User: The target is a DUF305 domain-containing protein from Alphaproteobacteria, and the site lies along its helices. The binder is an 85-residue helical minibinder.

Target sequence: MTTALGAALIVGTAVFAHDGQMHHLPTSSTTDNSFDAQMGRAMELMNRDMMVAPSGDPDRDFAAMMIPHHQGAVDMARIQLQFGKDPVLRRLAQGIIVEQLQEIDVMKRALTQLPAHLSQPTEPATFNLNHKDF

Starting binder: LRNVDKISSPEDLLAVGRELHAKLQEAAAAGLDDDDFFSEMRRLVRKLYRKAVGLPDAEREPIWAVIEASLPIIEAASRAQDAKQ

In silico complex, binder last:
Amino acid sequence: MTTALGAALIVGTAVFAHDGQMHHLPTSSTTDNSFDAQMGRAMELMNRDMMVAPSGDPDRDFAAMMIPHHQGAVDMARIQLQFGKDPVLRRLAQGIIVEQLQEIDVMKRALTQLPAHLSQPTEPATFNLNHKDF
Amino acid sequence: LRNVDKISSPEDLLAVGRELHAKLQEAAAAGLDDDDFFSEMRRLVRKLYRKAVGLPDAEREPIWAVIEASLPIIEAASRAQDAKQ
Repeated sequence: MTTALGAALIVGTAVFAHDGQMHHLPTSSTTDNSFDAQMGRAMELMNRDMMVAPSGDPDRDFAAMMIPHHQGAVDMARIQLQFGKDPVLRRLAQGIIVEQLQEIDVMKRALTQLPAHLSQPTEPATFNLNHKDF
Repeated sequence: LRNVDKISSPEDLLAVGRELHAKLQEAAAAGLDDDDFFSEMRRLVRKLYRKAVGLPDAEREPIWAVIEASLPIIEAASRAQDAKQ
């Protein structure tokens, strides 16, 4: 017997609301699952996660910002598939999801391959033939 | 599964799409925690999507319906992978 772990938001407790920051308990988490409310939450999460402290390495900073940006686009496209009826926009939403999840994978792999201390832009970095294999 | 690059007939693309979906369902039911597996499945679903784009609507729509059925599983796997990072 295996438990599939959906990332379900559990609305069971609110005992850890400290200091007024909003990243742990949405006060309107009760029932507003409208298109507008879900889009607003997707935007808020994306904006929060894109606030990345500069590391001094443009390659690291690009991936760190673009991963949550892409995840936000995927989240919004998923909401469009829940509510939208226009066949063109549904096709675009589906395309956004499949393309941008792949780009997230590429960026995450790139991040794990970066040297931790390398921040010198003298490396030739724009052509990497190995990208064709991914 | 890895014949996606060589497949161009609508019937074969649909068959591969159904196989990908079934493997995703099986992995989700088993609670598989294998980032490389799901990364590869995302790559294959994307290739299937791109190959279907060039087909006439009647042939493309069934393939895209299978892709759409797979999206919740691959999205959940991506979020689970993010939670580990």

Advisor: That site mixes nonpolar side chains with charged and polar ones. All structures and binding changes here are computed, not measured. Each design is compared with the template, the best design so far.

User: Binder Tyr49, in helix 2, rests against target Gln94, Gly95 and Val98. Rate Y49F as positive, negative or null for predicted affinity.

Advisor: Null, most likely, so the template stays. Phenylalanine covers the same residues, suggesting that the hydroxyl adds little.

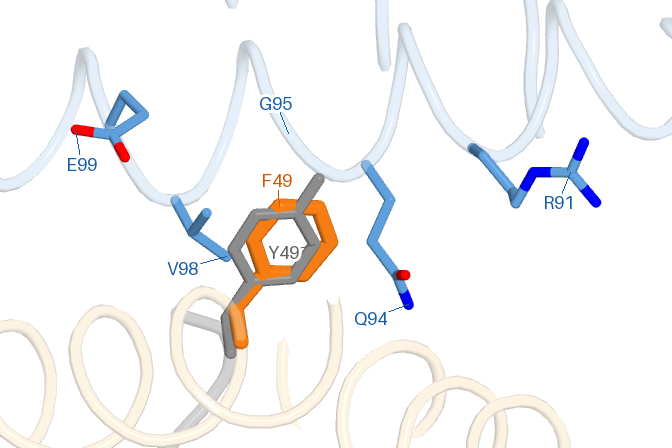
Y49F, with the old side chain gray, the new one orange, and target residues including Gln94, Gly95 and Val98 blue. Dashes in these pictures mark polar contacts in a single prediction; the description keeps to bonds found in a majority of the models.

User: Binder Arg60, in helix 3, has no lasting contact with the target. What's the predicted effect of R60Y on binding?

Advisor: Strongly positive, and this becomes the template. Tyr60 lies against target Arg91 and Gln94 and hydrogen-bonds to the latter. The pose shifts, bringing binder Asp36 and Ser39 to target Arg109 and Asp105, while binder Arg42 and Trp64 lose some contacts. A neutral ring probably suits Arg91 better than another positive charge.

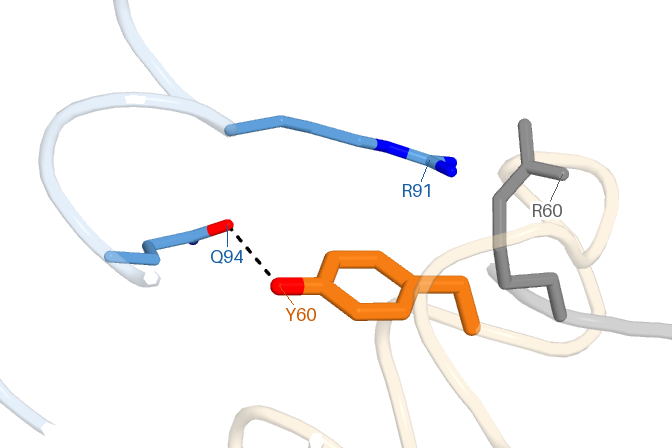
R60Y beside target Arg91 and Gln94.

User: Binder Gln81 grazes target Asp105. Is modelled binding gained or reduced with Q81E?

Advisor: Neither; it's about unchanged, and Gln81 stays. Glutamate puts a like charge near Asp105, apparently at little cost.

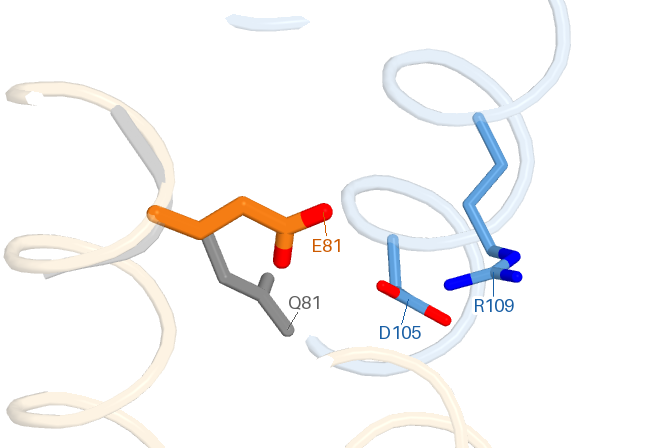
Q81E with target Asp105 and Arg109.

User: Binder Leu71, in helix 3, lightly contacts target Arg78, Ile97 and Leu101. Is predicted binding lower or higher after L71A?

Advisor: Lower, so leucine stays. Alanine still brushes Arg78 and Leu101 but no longer reaches Ile97. The longer side chain may help shield this nonpolar patch from water.

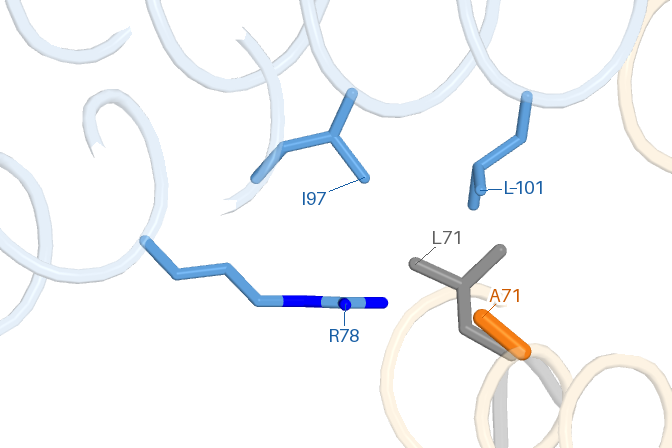
L71A with target Arg78, Ile97 and Leu101.

User: Binder Trp64, in helix 3, lies over target Gln94 and Val98. How would you rate W64F for predicted affinity?

Advisor: Negative, most likely, so it is dropped. Phenylalanine meets the same residues, but binder Tyr49 loses contact with Gln94. A smaller ring with no polar group may fit this partly polar surface less well.

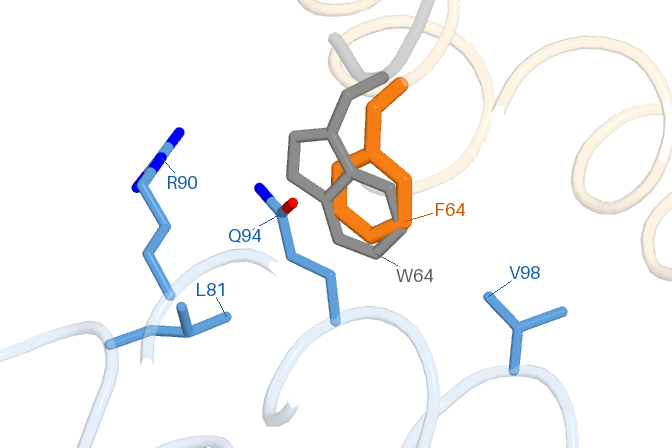
W64F with target Leu81, Arg90, Gln94 and Val98.

User: Binder Ile67 just reaches target Val98. What's the expected effect of I67F?

Advisor: Neutral. The ring finds no stable target contact, so its bulk seems to offer nothing, and Ile67 stays.

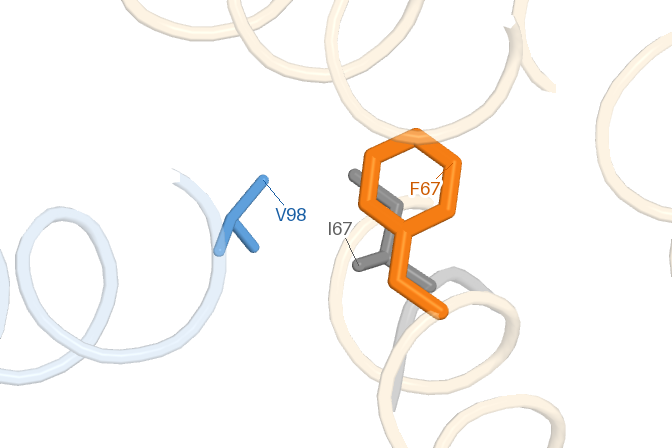
I67F near target Val98.

User: Gln85, at the binder's tail, brushes target Thr112. Is computed binding gained or reduced with Q85N?

Advisor: Neither, and the template stands. The shorter amide makes a similarly faint contact, as might be expected at the interface's edge.

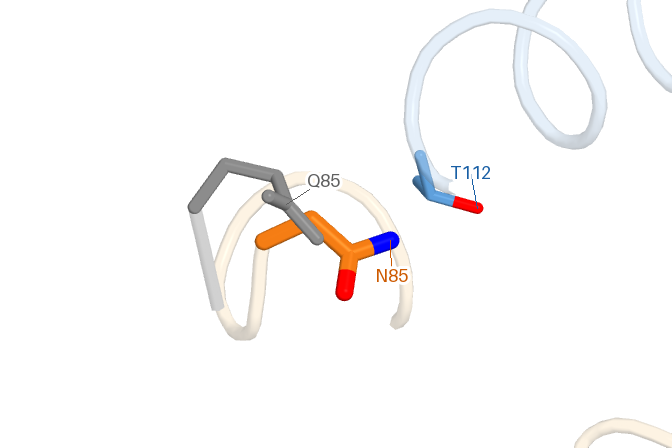
Q85N near target Thr112.

User: Binder Gly54, in the loop between helices 2 and 3, has no regular target partner. Is predicted binding lower or higher after G54D?

Advisor: Essentially the same, so glycine stays. Aspartate only skims target Arg91, probably too loosely for their opposite charges to help.

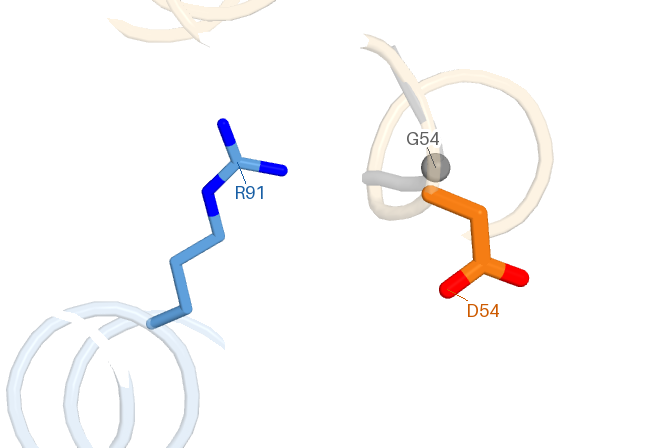
G54D near target Arg91.

User: Binder Arg42, in helix 2, sits against target Asp105 and forms a salt bridge with it. Rate R42F for predicted affinity.

Advisor: Positive, most likely, and by a wide margin; it joins R60Y in the template. Phe42 spreads across target Leu101, Gln102 and Asp105. Binder Trp64 and Leu71 settle onto target Ile97 and Leu101, though some contacts along helix 2 disappear. An uncharged residue may suit this border of the nonpolar patch better, since an exposed salt bridge often gains little over contact with water.

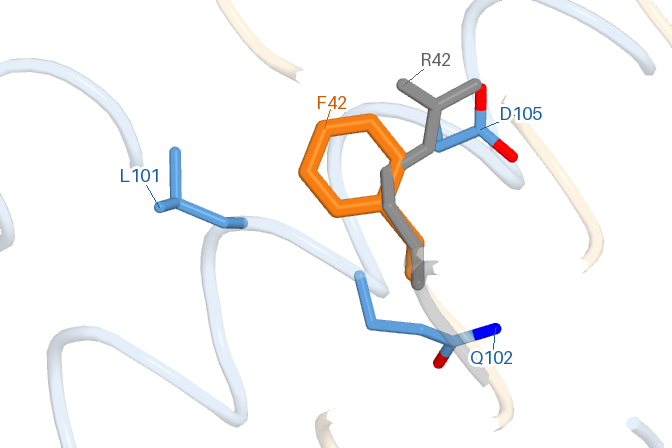
R42F with target Leu101, Gln102 and Asp105.

User: Binder Leu55, in the loop, makes a backbone hydrogen bond to target Arg91. What's the modelled effect of L55F?

Advisor: Neutral, so leucine stays. The bond persists, presumably because it doesn't depend on the side chain.

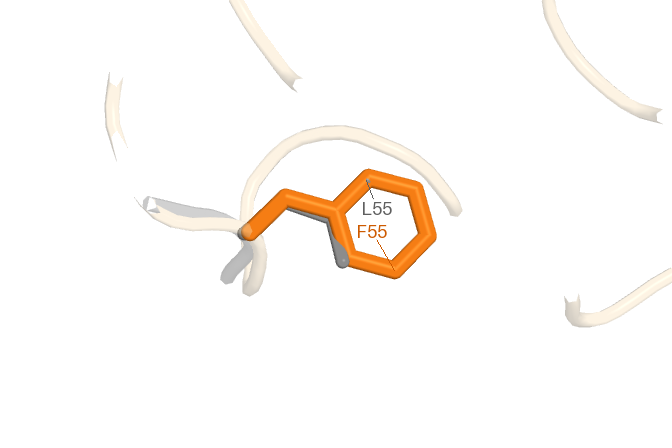
L55F, with no target residue close enough to be drawn.

User: Binder Tyr49 now rests on target Gly95 and Val98. Is predicted binding gained or reduced with Y49S?

Advisor: Reduced, and tyrosine stays. Serine keeps Val98 but loses Gly95, and binder Tyr60 loses its hydrogen bond to target Gln94. New contacts elsewhere don't compensate. Glycine leaves a flat spot on a helix, which a ring probably covers better.

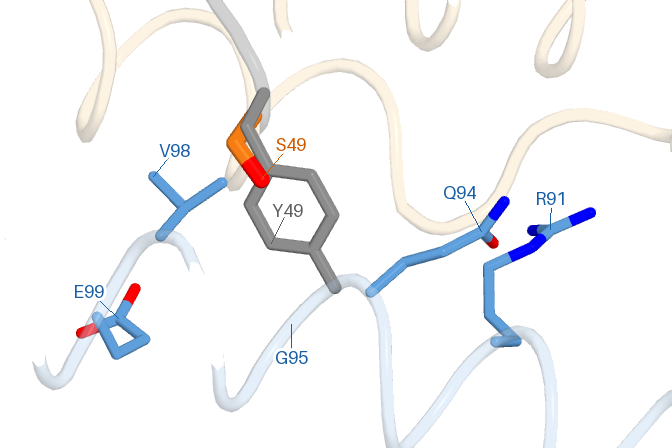
Y49S with target residues including Gln94, Gly95 and Val98.

User: Binder Glu75, in helix 3, forms a salt bridge with target Arg78 and leans on Leu101. Is expected binding lower or higher after E75F?

Advisor: Much lower, so it is discarded. The ring keeps Leu101 but loses the salt bridge, and binder Asp36 and Ser39 lose their polar links to target Arg109 and Asp105. The charge pair may help hold the wider interface in register.

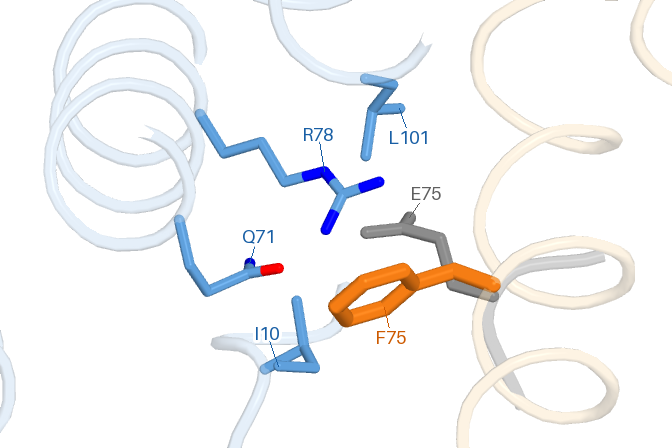
E75F, with the old binder laid onto the new pose, near target residues including Arg78 and Leu101.

User: Binder Trp64 now covers target Gln94, Ile97 and Val98. Is W64Y positive, negative or null for predicted affinity?

Advisor: Null, most likely, and tryptophan stays. Tyrosine keeps only Gln94, so the contacts don't explain why it is tolerated when phenylalanine, on an earlier template, is not. A polar group on the ring may matter.

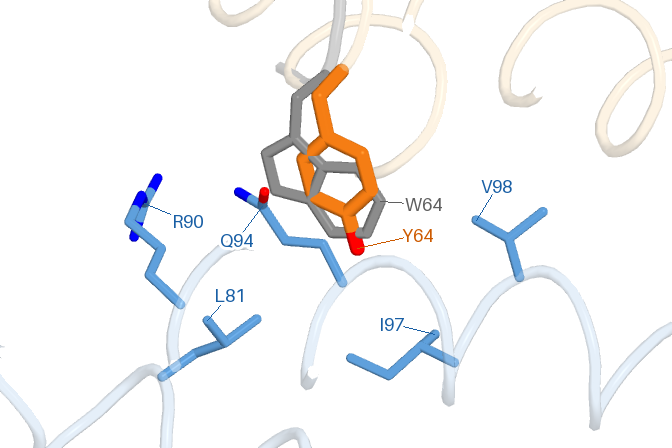
W64Y with target residues including Gln94, Ile97 and Val98.

User: Back to binder Glu75, paired with target Arg78 and touching Leu101. What's the predicted effect of E75P?

Advisor: Negative, so glutamate stays. Proline holds neither contact, and the pose shifts. It can also distort a helix, but the missing salt bridge is common to both substitutions here and is the likelier shared cause.

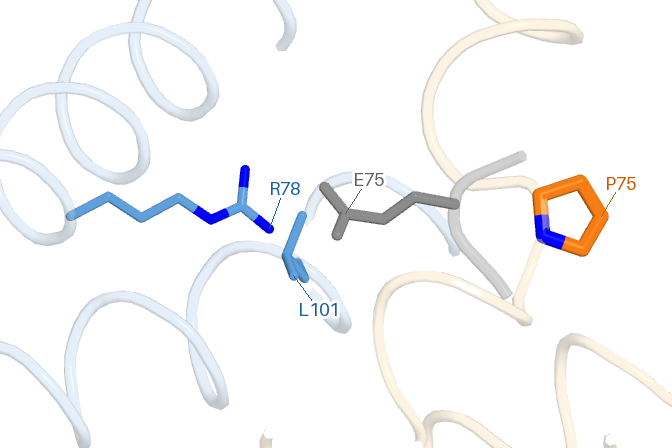
E75P with target Arg78 and Leu101.

User: Binder Phe42 lies across target Leu101, Gln102 and Asp105. Is modelled binding gained or reduced with F42S?

Advisor: Neither; it's about the same, and the template keeps Phe42. Serine only grazes Gln102 and Asp105. This suggests that the gain from R42F owes more to removing arginine than to adding a ring.

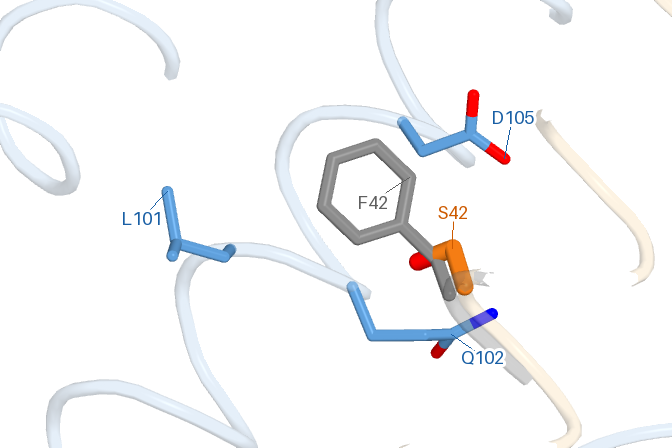
F42S with target Leu101, Gln102 and Asp105.

User: Binder Tyr60 rests against target Arg91 and Gln94, hydrogen-bonding to Gln94. Is predicted binding lower or higher after Y60E?

Advisor: Far lower, so tyrosine stays. Glutamate finds no lasting partner, although its charge complements Arg91. The pose shifts, and binder Phe42 and Arg46 lose contact with target Leu101 and Val98, respectively. With either charge faring poorly here, tyrosine's ring and hydrogen bond probably anchor the pose.

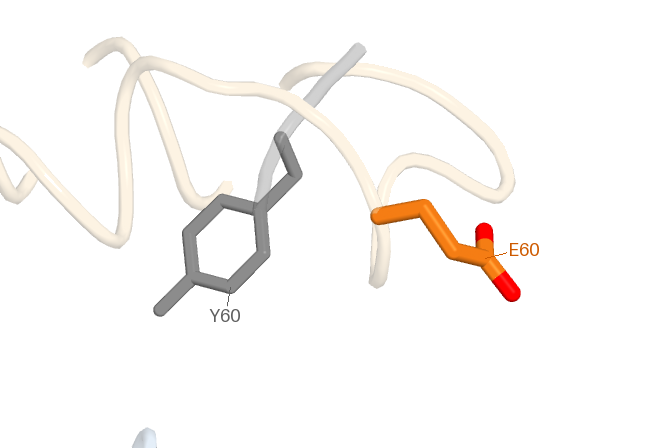
Y60E, with the old binder laid onto the new pose and no target residue close enough to be drawn.

User: Which design is best overall?

Advisor: R60Y/R42F, which is predicted to bind far better than the start and has a confidently modelled interface.

Final sequence: LRNVDKISSPEDLLAVGRELHAKLQEAAAAGLDDDDFFSEMFRLVRKLYRKAVGLPDAEYEPIWAVIEASLPIIEAASRAQDAKQ

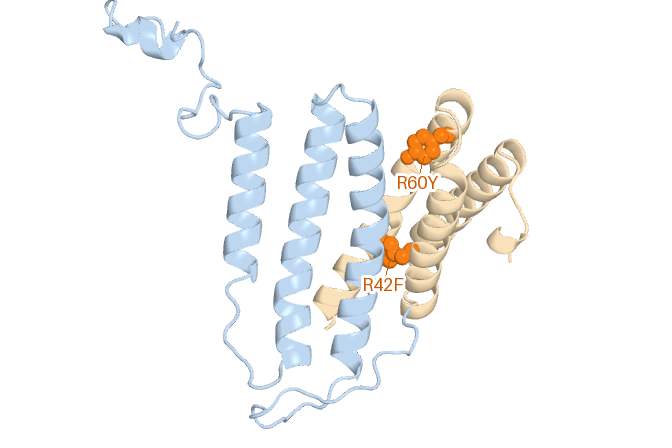
The final complex, with the target pale blue, the binder pale orange and the R60Y/R42F side chains as orange spheres.

User: What does this target want from a binder?

Advisor: The predictions favor covering target Gln94, Gly95, Ile97, Val98 and Leu101 with large side chains from binder helices 2 and 3. That means an aromatic ring at 49, tryptophan or tyrosine at 64, and leucine over alanine at 71. They especially favor tyrosine at 60, against target Arg91 and Gln94, and glutamate at 75, paired with target Arg78. At binder position 42, phenylalanine and serine both serve.

Around this core, the model pairs binder Arg46 and Arg50 with target Glu99, and binder Asp36, Asp57, Glu61 and Asp82 with target Arg109, Arg91, Arg90 and Lys108, respectively, though no substitution tests these pairs directly.

In the binder, the predictions argue against arginine at 42, a charge at 60, phenylalanine at 64, small residues at 49 or 71, and giving up the acid at 75.